Nanobody mutations against an ArnR1-like winged helix-turn-helix domain-containing protein

Target sequence: MLLTEFEKTILLSLFILAKGSTRRSVKLELLLSKFPIRHRKMVKQYLEGLVKGGYLSRKGDSFSINNDALKVISNYLVKGPRARL

Starting nanobody (the binder, numbered sequentially along the chain): QVQLQESGGGLVQAGGSLRLSCAASGRTSNIYAMGWFRQAPGKEREFVATVNLFIEITVYADFVKGRFTLSRDNAKNMVYLQMNSLKPEDTAVYYCGARSPGFTGGFLGDRNYWGQGTQVTVSS

Predicted structure:
């Protein structure tokens, strides 16, 4: 399943907030603080989908990215990937 | 429902500079990324630079090598591309692009918007 660029935006935000670690969890409220208030309900809905899709691990009100998420965003972060709008 | 208008293209000598502007209008509240692509005759459109407006990450193509700077004016939904040290191989039509989520809830994919382009010609 291909993720949208907005879903990749959420994964990138989590990666940055976790300082690049798949073992560090990020609290929901910290993640939401990086998005405009008007979009926070939508971000919560995307997070539920990303957990069910196997890209995120949930621990209470916190989320961590996994290796499948890293695979999706790796070209964006590591190799200077060709960005898609 | 989003319109993009580029400006600032023209003819310039190698080593010169140009500043491209892109104005977004219409239903702009969900735009989360804006950027620049270019297309030379007979070639595919290629990525130049993009900024994610929510997480404030800017990405440049490798060929830019610090010569171009992408900036924005959030209040006016404007994105700029400052192009310095221009080379003849930078000659192309430059397109502004914008991206928004497909709908609230995020299940239908993103929408892409493009301007009509502005010509940049770099003479030797």
């Amino acid at each position: 399943m291909l993720l949208t660029e907005f879903e990749k935006t959420i994964l990138l935000s989590l990666f940055i907030l976790a300082k690049g670690s798949t073992r560090r969890s990020v609290k929901l409220e910290l993640l939401l603080s990086k998005f405009p208030i008007r979009h926070r309900k939508m971000v919560k809905q995307y997070l539920e989908g990303l957990v069910k899709g196997g890209y995120l691990s949930r621990k209470g009100d916190s989320f961590s990215i996994n290796n499948d998420a890293l695979k999706v965003i790796s070209n964006y972060l590591v190799k200077g990937p060709r960005a898609r709008l | 429902q989003v319109q993009l208008q580029e400006s600032g293209g023209g003819l310039v000598q190698a080593g010169g500079s140009l500043r491209l502007s892109c104005a977004a209008s219409g239903r702009t509240s969900n735009i989360y990324a804006m950027g620049w692509f270019r297309q030379a005759p007979g070639k595919e459109r290629e990525f130049v630079a993009t900024v994610n407006l929510f997480i404030e990450i800017t990405v440049y193509a490798d060929f830019v090598k610090g010569r171009f700077t992408l900036s924005r004016d959030n209040a006016k939904n404007m994105v700029y591309l400052q192009m310095n040290s221009l080379k003849p191989e930078d000659t192309a039509v430059y397109y502004c692009g914008a991206r928004s989520p497909g709908f609230t809830g995020g299940f239908l994919g993103d929408r892409n918007y493009w301007g009509q382009g502005t010509q940049v010609t770099v003479s030797s």

All structures and effects on binding described here are computational predictions, not measurements.

Trial 1. Changing F to I at position 54 in CDR2 made predicted binding much stronger. The phenylalanine had lain against target F6, F35, P36 and H39; isoleucine kept F35 and P36 and reached T9 instead of the others. The binder shifted, gaining contacts with target G80, I16 and H39, while its I55 left T9 and its G106 lost a backbone hydrogen bond to Y46. The smaller, branched side chain may have let the whole binder settle better. This design became the incumbent.

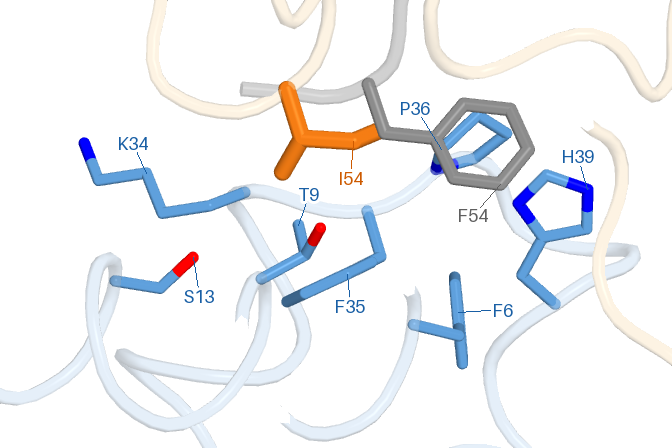
F to I at position 54 near target F6, T9, F35, P36 and H39, with the old side chain gray, the new one orange and target residues blue. The close-ups each come from a single predicted structure, whose polar contacts are dashed; some don't hold up in repeat predictions, and the text doesn't count them.

Trial 2. With D to N at position 110 in CDR3, predicted binding was much weaker. The aspartate had touched target T4 and E5 and hydrogen-bonded to the backbone of E5 and F6, whereas the variant could not be placed reliably. Asparagine is similar in size but neutral, which suggests that the charge mattered. Exposed backbone NH groups at the start of a helix, as here, generally suit a carboxylate.

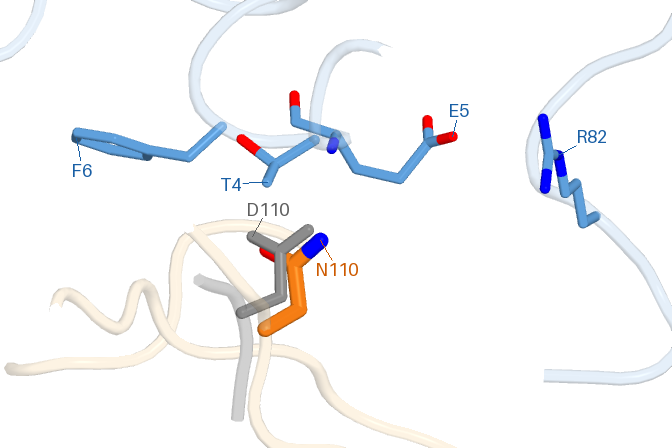
D to N at position 110, with target T4, E5, F6 and R82.

Trial 3. The mutation Y to F at position 32 in CDR1 left predicted binding essentially unchanged. Phenylalanine kept the contacts with target E5 and F6 and added T9, but lacked the hydroxyl that had bonded to the F6 backbone. That bond appeared dispensable, or was offset by the added contact. The incumbent kept Y32.

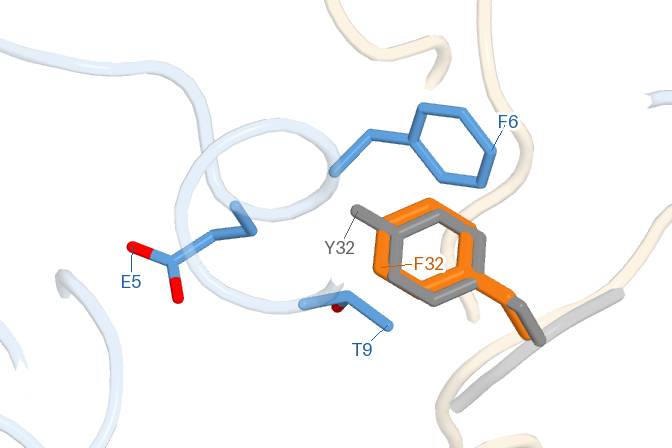
Y to F at position 32, with target E5, F6 and T9.

Trial 4. Together, N to S at position 30, I to T at position 54 and L to F at position 108 gave much weaker predicted binding. In the incumbent, N30 hydrogen-bonded to target R38, I54 rested against T9, F35 and P36, and L108 in CDR3 met Y46. No dependable complex emerged for the variant. A polar threonine may have suited the largely nonpolar patch poorly, but the mutations could not be separated.

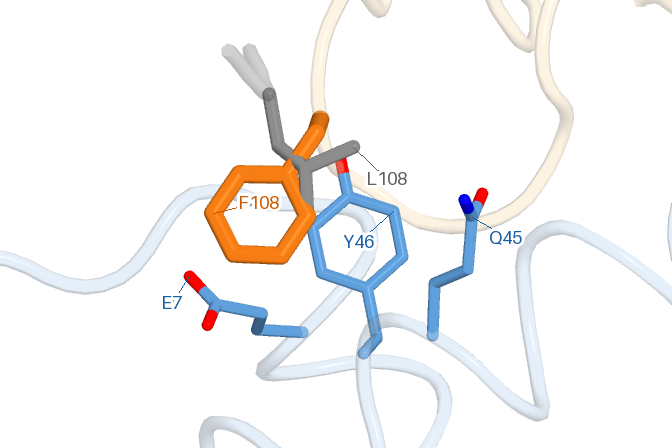
L to F at position 108 near target E7, Q45 and Y46, with the variant laid onto the earlier design's pose.

Trial 5. S to Q at position 29, N to D at position 52 and G to P at position 102 made predicted binding much weaker. The backbone of binder S29 had hydrogen-bonded to target R38, N52 in CDR2 had bonded to T9, and G102 had only grazed M42 and Y46. The variant's placement was uncertain. A new charge beside T9 or a proline restricting CDR3 could each have contributed.

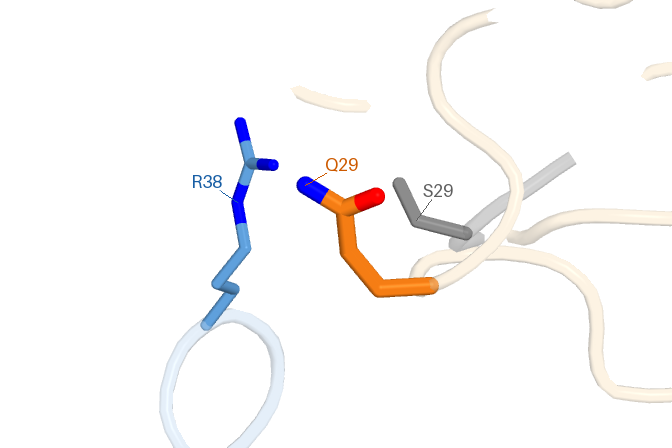
S to Q at position 29, with target R38.

Trial 6. Predicted binding was much weaker after F to L at position 103, G to A at position 109 and N to K at position 112, all in CDR3. Position 103 still only brushed target M42 and the lysine newly reached L85, but position 109 lost its backbone hydrogen bond to Y46. The binder moved, and its F37, F47 and T50 lost contact with target A83, G80 and P81, respectively. Loosening from this C-terminal loop may have outweighed the lysine's gain.

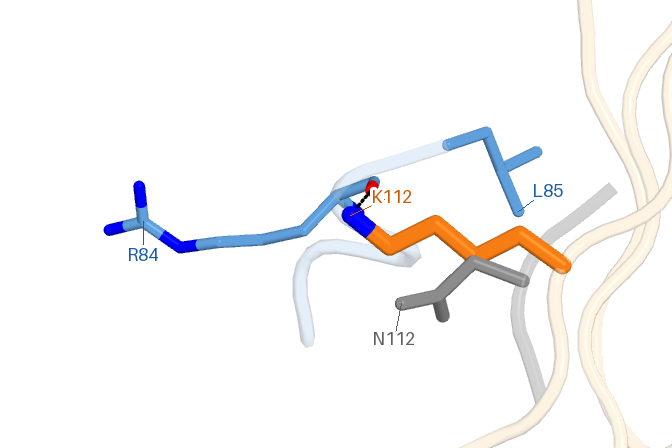
N to K at position 112, with target R84 and L85.

Trial 7. On its own, N to T at position 52 made predicted binding much weaker. The asparagine had hydrogen-bonded to target T9, and its replacement yielded no reliable arrangement of the two proteins. Threonine can also form hydrogen bonds, but it is shorter and branches near the backbone, so the amide's reach and geometry probably mattered more than polarity alone.

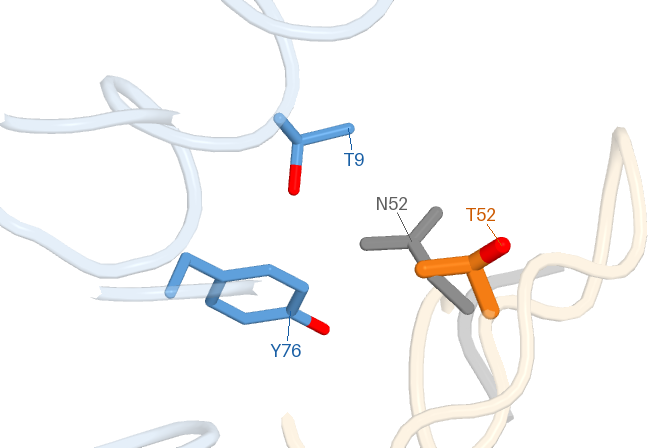
N to T at position 52 near target T9 and Y76, with the variant laid onto the earlier design's pose.

Trial 8. A CDR1 variant combining S to H at position 29, N to H at position 30 and Y to N at position 32 had much weaker predicted binding. The binder adopted a different orientation, in which neither histidine held a steady contact and the hydrogen bonds to target R38 were gone. N32 touched and hydrogen-bonded to target E5 but no longer met F6. The small amide may have been a poor substitute for the ring, although it was not tested alone.

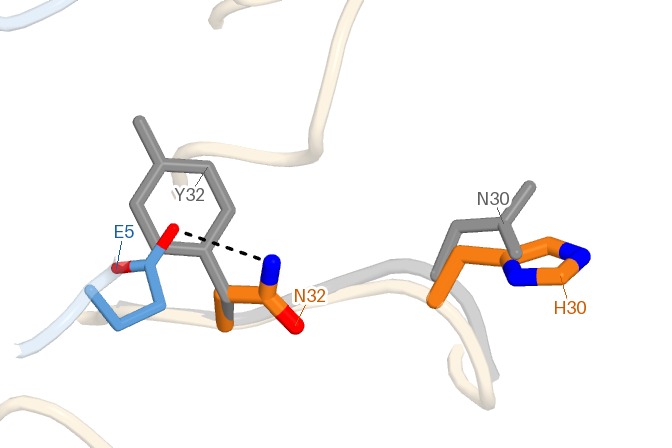
Y to N at position 32 and N to H at position 30, with target E5 and the old binder laid onto the new pose.

Trial 9. Y to M at position 32 led to weaker predicted binding. Methionine still lay against target E5 and F6, without the backbone hydrogen bond. Elsewhere, binder R99 gained a salt bridge to E5 and V59 lost contact with target Y76. Since phenylalanine had given up the same hydrogen bond at no evident cost, the flat, rigid ring was probably the more useful feature of tyrosine.

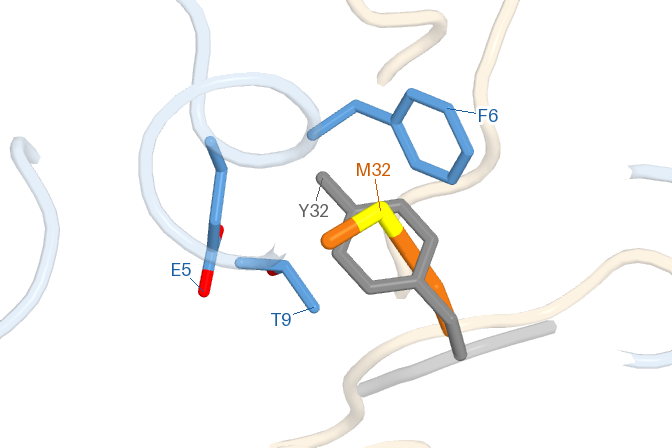
Y to M at position 32, with target E5, F6 and T9.

Trial 10. The single mutation N to W at position 52 resulted in much weaker predicted binding. No trustworthy complex was obtained, and the bulky indole may have been unable to fit where asparagine had bonded to target T9. Together with the threonine result, this suggested a site demanding in both size and hydrogen-bond geometry.

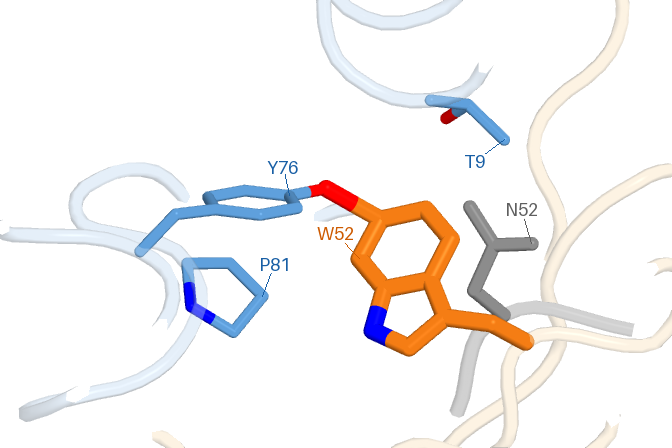
N to W at position 52, with target T9, Y76 and P81.

Trial 11. With A to S at position 33, I to V at position 55 and D to E at position 110, predicted binding was stronger. Position 33 made no steady target contact before or after. Valine met target L12, S13 and I16 as isoleucine had, and glutamate preserved the charge, the contacts with T4 and E5, and the bonds to the E5 and F6 backbone. These unchanged contacts did not explain the gain, and no single mutation could be credited. All three were carried forward in the new incumbent.

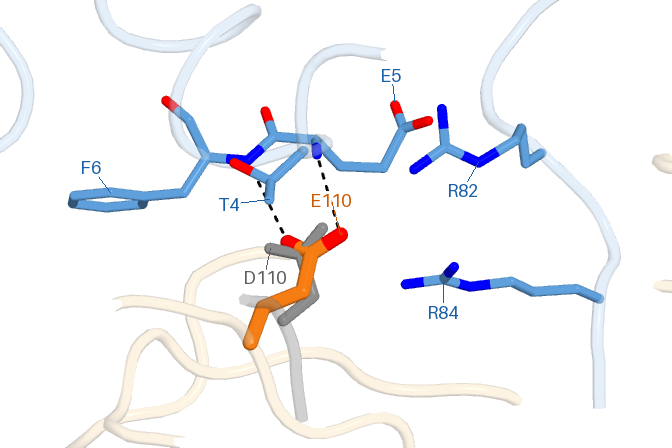
D to E at position 110, with target T4, E5, F6, R82 and R84.

Trial 12. Combining I to D at position 57, R to H at position 99 and G to M at position 102 left predicted binding much weaker. Binder I57 had rested against target L12, R99 had lain along E5 and hydrogen-bonded to the R82 backbone, and G102 had been only marginally in contact. The variant had no well-defined placement. A charge against leucine and the loss of arginine's reach were both plausible causes.

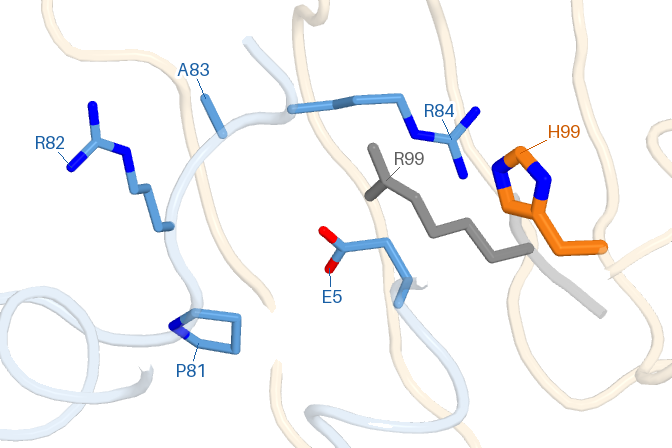
R to H at position 99, with target E5, P81, R82, A83 and R84.

Trial 13. Predicted binding became much weaker with V to D at position 55 in CDR2. Valine had covered target L12, S13 and I16 on the first helix, and the aspartate variant could not be positioned with confidence. Isoleucine had also fitted here, so the likely problem was the cost of burying a carboxylate against a mostly hydrophobic surface.

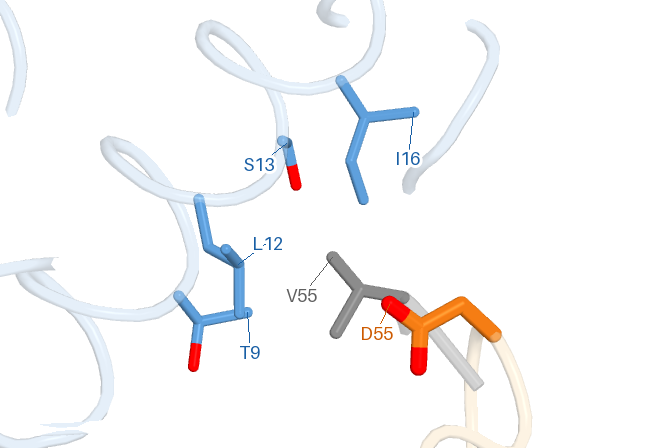
V to D at position 55 near target T9, L12, S13 and I16, with the variant laid onto the earlier design's pose.

Trial 14. N to R at position 30, I to V at position 54 and P to T at position 101 together produced much weaker predicted binding. The arginine touched target R38 and bonded to its backbone, while threonine kept proline's contacts with F6, H39 and M42 and added a hydrogen bond to H39. However, valine no longer reached P36, binder F103 left M42, and L108 traded Q45 and Y46 for M42. The added hydrogen bonds may not have compensated for the disturbed packing or for bringing two arginines together.

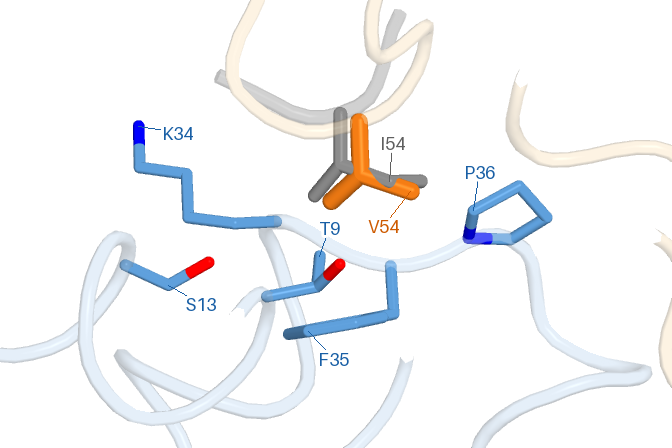
I to V at position 54, with target T9, S13, K34, F35 and P36.

Trial 15. The CDR3 mutations R to K at position 99, G to N at position 102 and F to M at position 103 gave much weaker predicted binding. Lysine stayed against target E5 but lost the bond to the R82 backbone, and position 102 remained peripheral. Position 103 exchanged its contact with M42 for a backbone-to-backbone hydrogen bond with E5. Binder I57 gained target L77, but contacts with K79, Y76 and Q45 were lost. The loop may have rearranged unfavorably, though the responsible mutation was not isolated.

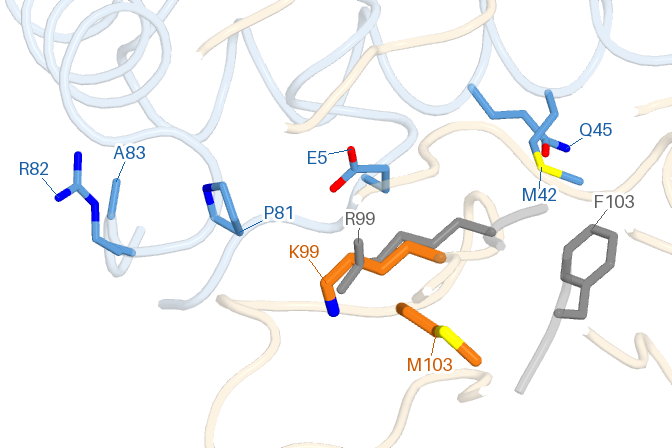
R to K at position 99 and F to M at position 103, with target E5, M42, Q45 and R82.

Trial 16. After S to E at position 29, N to D at position 30 and E to Y at position 110, predicted binding was much weaker. Both new acids formed salt bridges with target R38, previously only grazed, and D30 also bonded to H39, although binder R27 came near the like-charged R38. Tyrosine kept the contact with T4 but lost the backbone bonds to E5 and F6, and contacts with target Y76 and Q45 also disappeared. In line with trial 2, losing the carboxylate at 110 probably outweighed the salt bridges.

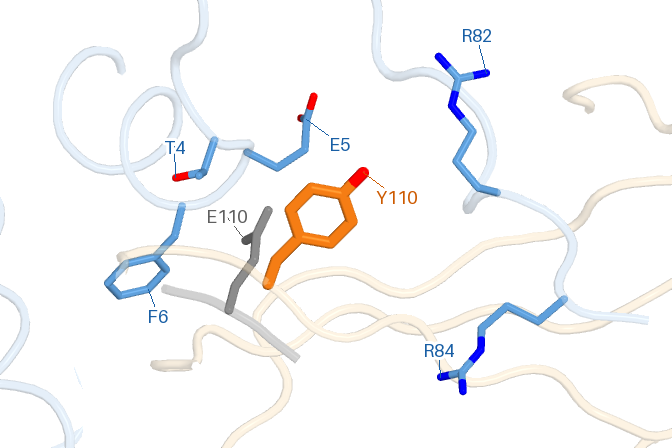
E to Y at position 110, with target T4, E5, F6, R82 and R84.

The best design was the incumbent from trial 11, carrying S33, I54, V55 and E110. Its predicted binding was much stronger than that of the starting nanobody, and its interface was modelled with confidence.

Final sequence: QVQLQESGGGLVQAGGSLRLSCAASGRTSNIYSMGWFRQAPGKEREFVATVNLIVEITVYADFVKGRFTLSRDNAKNMVYLQMNSLKPEDTAVYYCGARSPGFTGGFLGERNYWGQGTQVTVSS

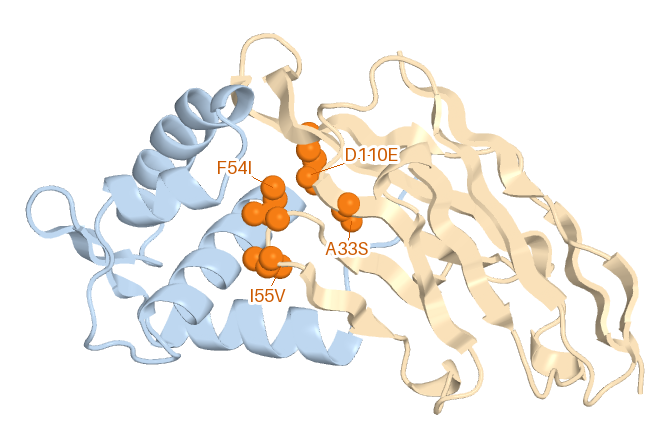
The final complex, with the target pale blue, the binder pale orange and side chains that differ from the start as orange spheres.

Against this target, the predictions favored a binder that gripped the first helix. The clearest preferences were an acid at binder position 110 facing the backbone of target E5 and F6, an aromatic ring at 32 against the same residues, and asparagine at 52 bonding to T9. Compact, branched hydrophobic side chains suited the adjoining surface: isoleucine rather than phenylalanine at 54, against T9, F35 and P36, and valine or isoleucine at 55, against L12, S13 and I16.

The favored design also used CDR3 residues P101, F103, L108 and G109 to cover target F6, H39, M42, Q45 and Y46. Binder F37, R45, F47, T50, R99 and W114 held the C-terminal loop, while I57 and V59 met target L12 and Y76. These positions were changed only in combinations or not at all, so their individual needs remained uncertain.

The predictions argued against removing the charge at 110, putting an acid at 55, replacing the ring at 32 with methionine, or placing threonine or tryptophan at 52. They also gave no support to adding polar contacts around target R38 and H39 at the expense of the established interface.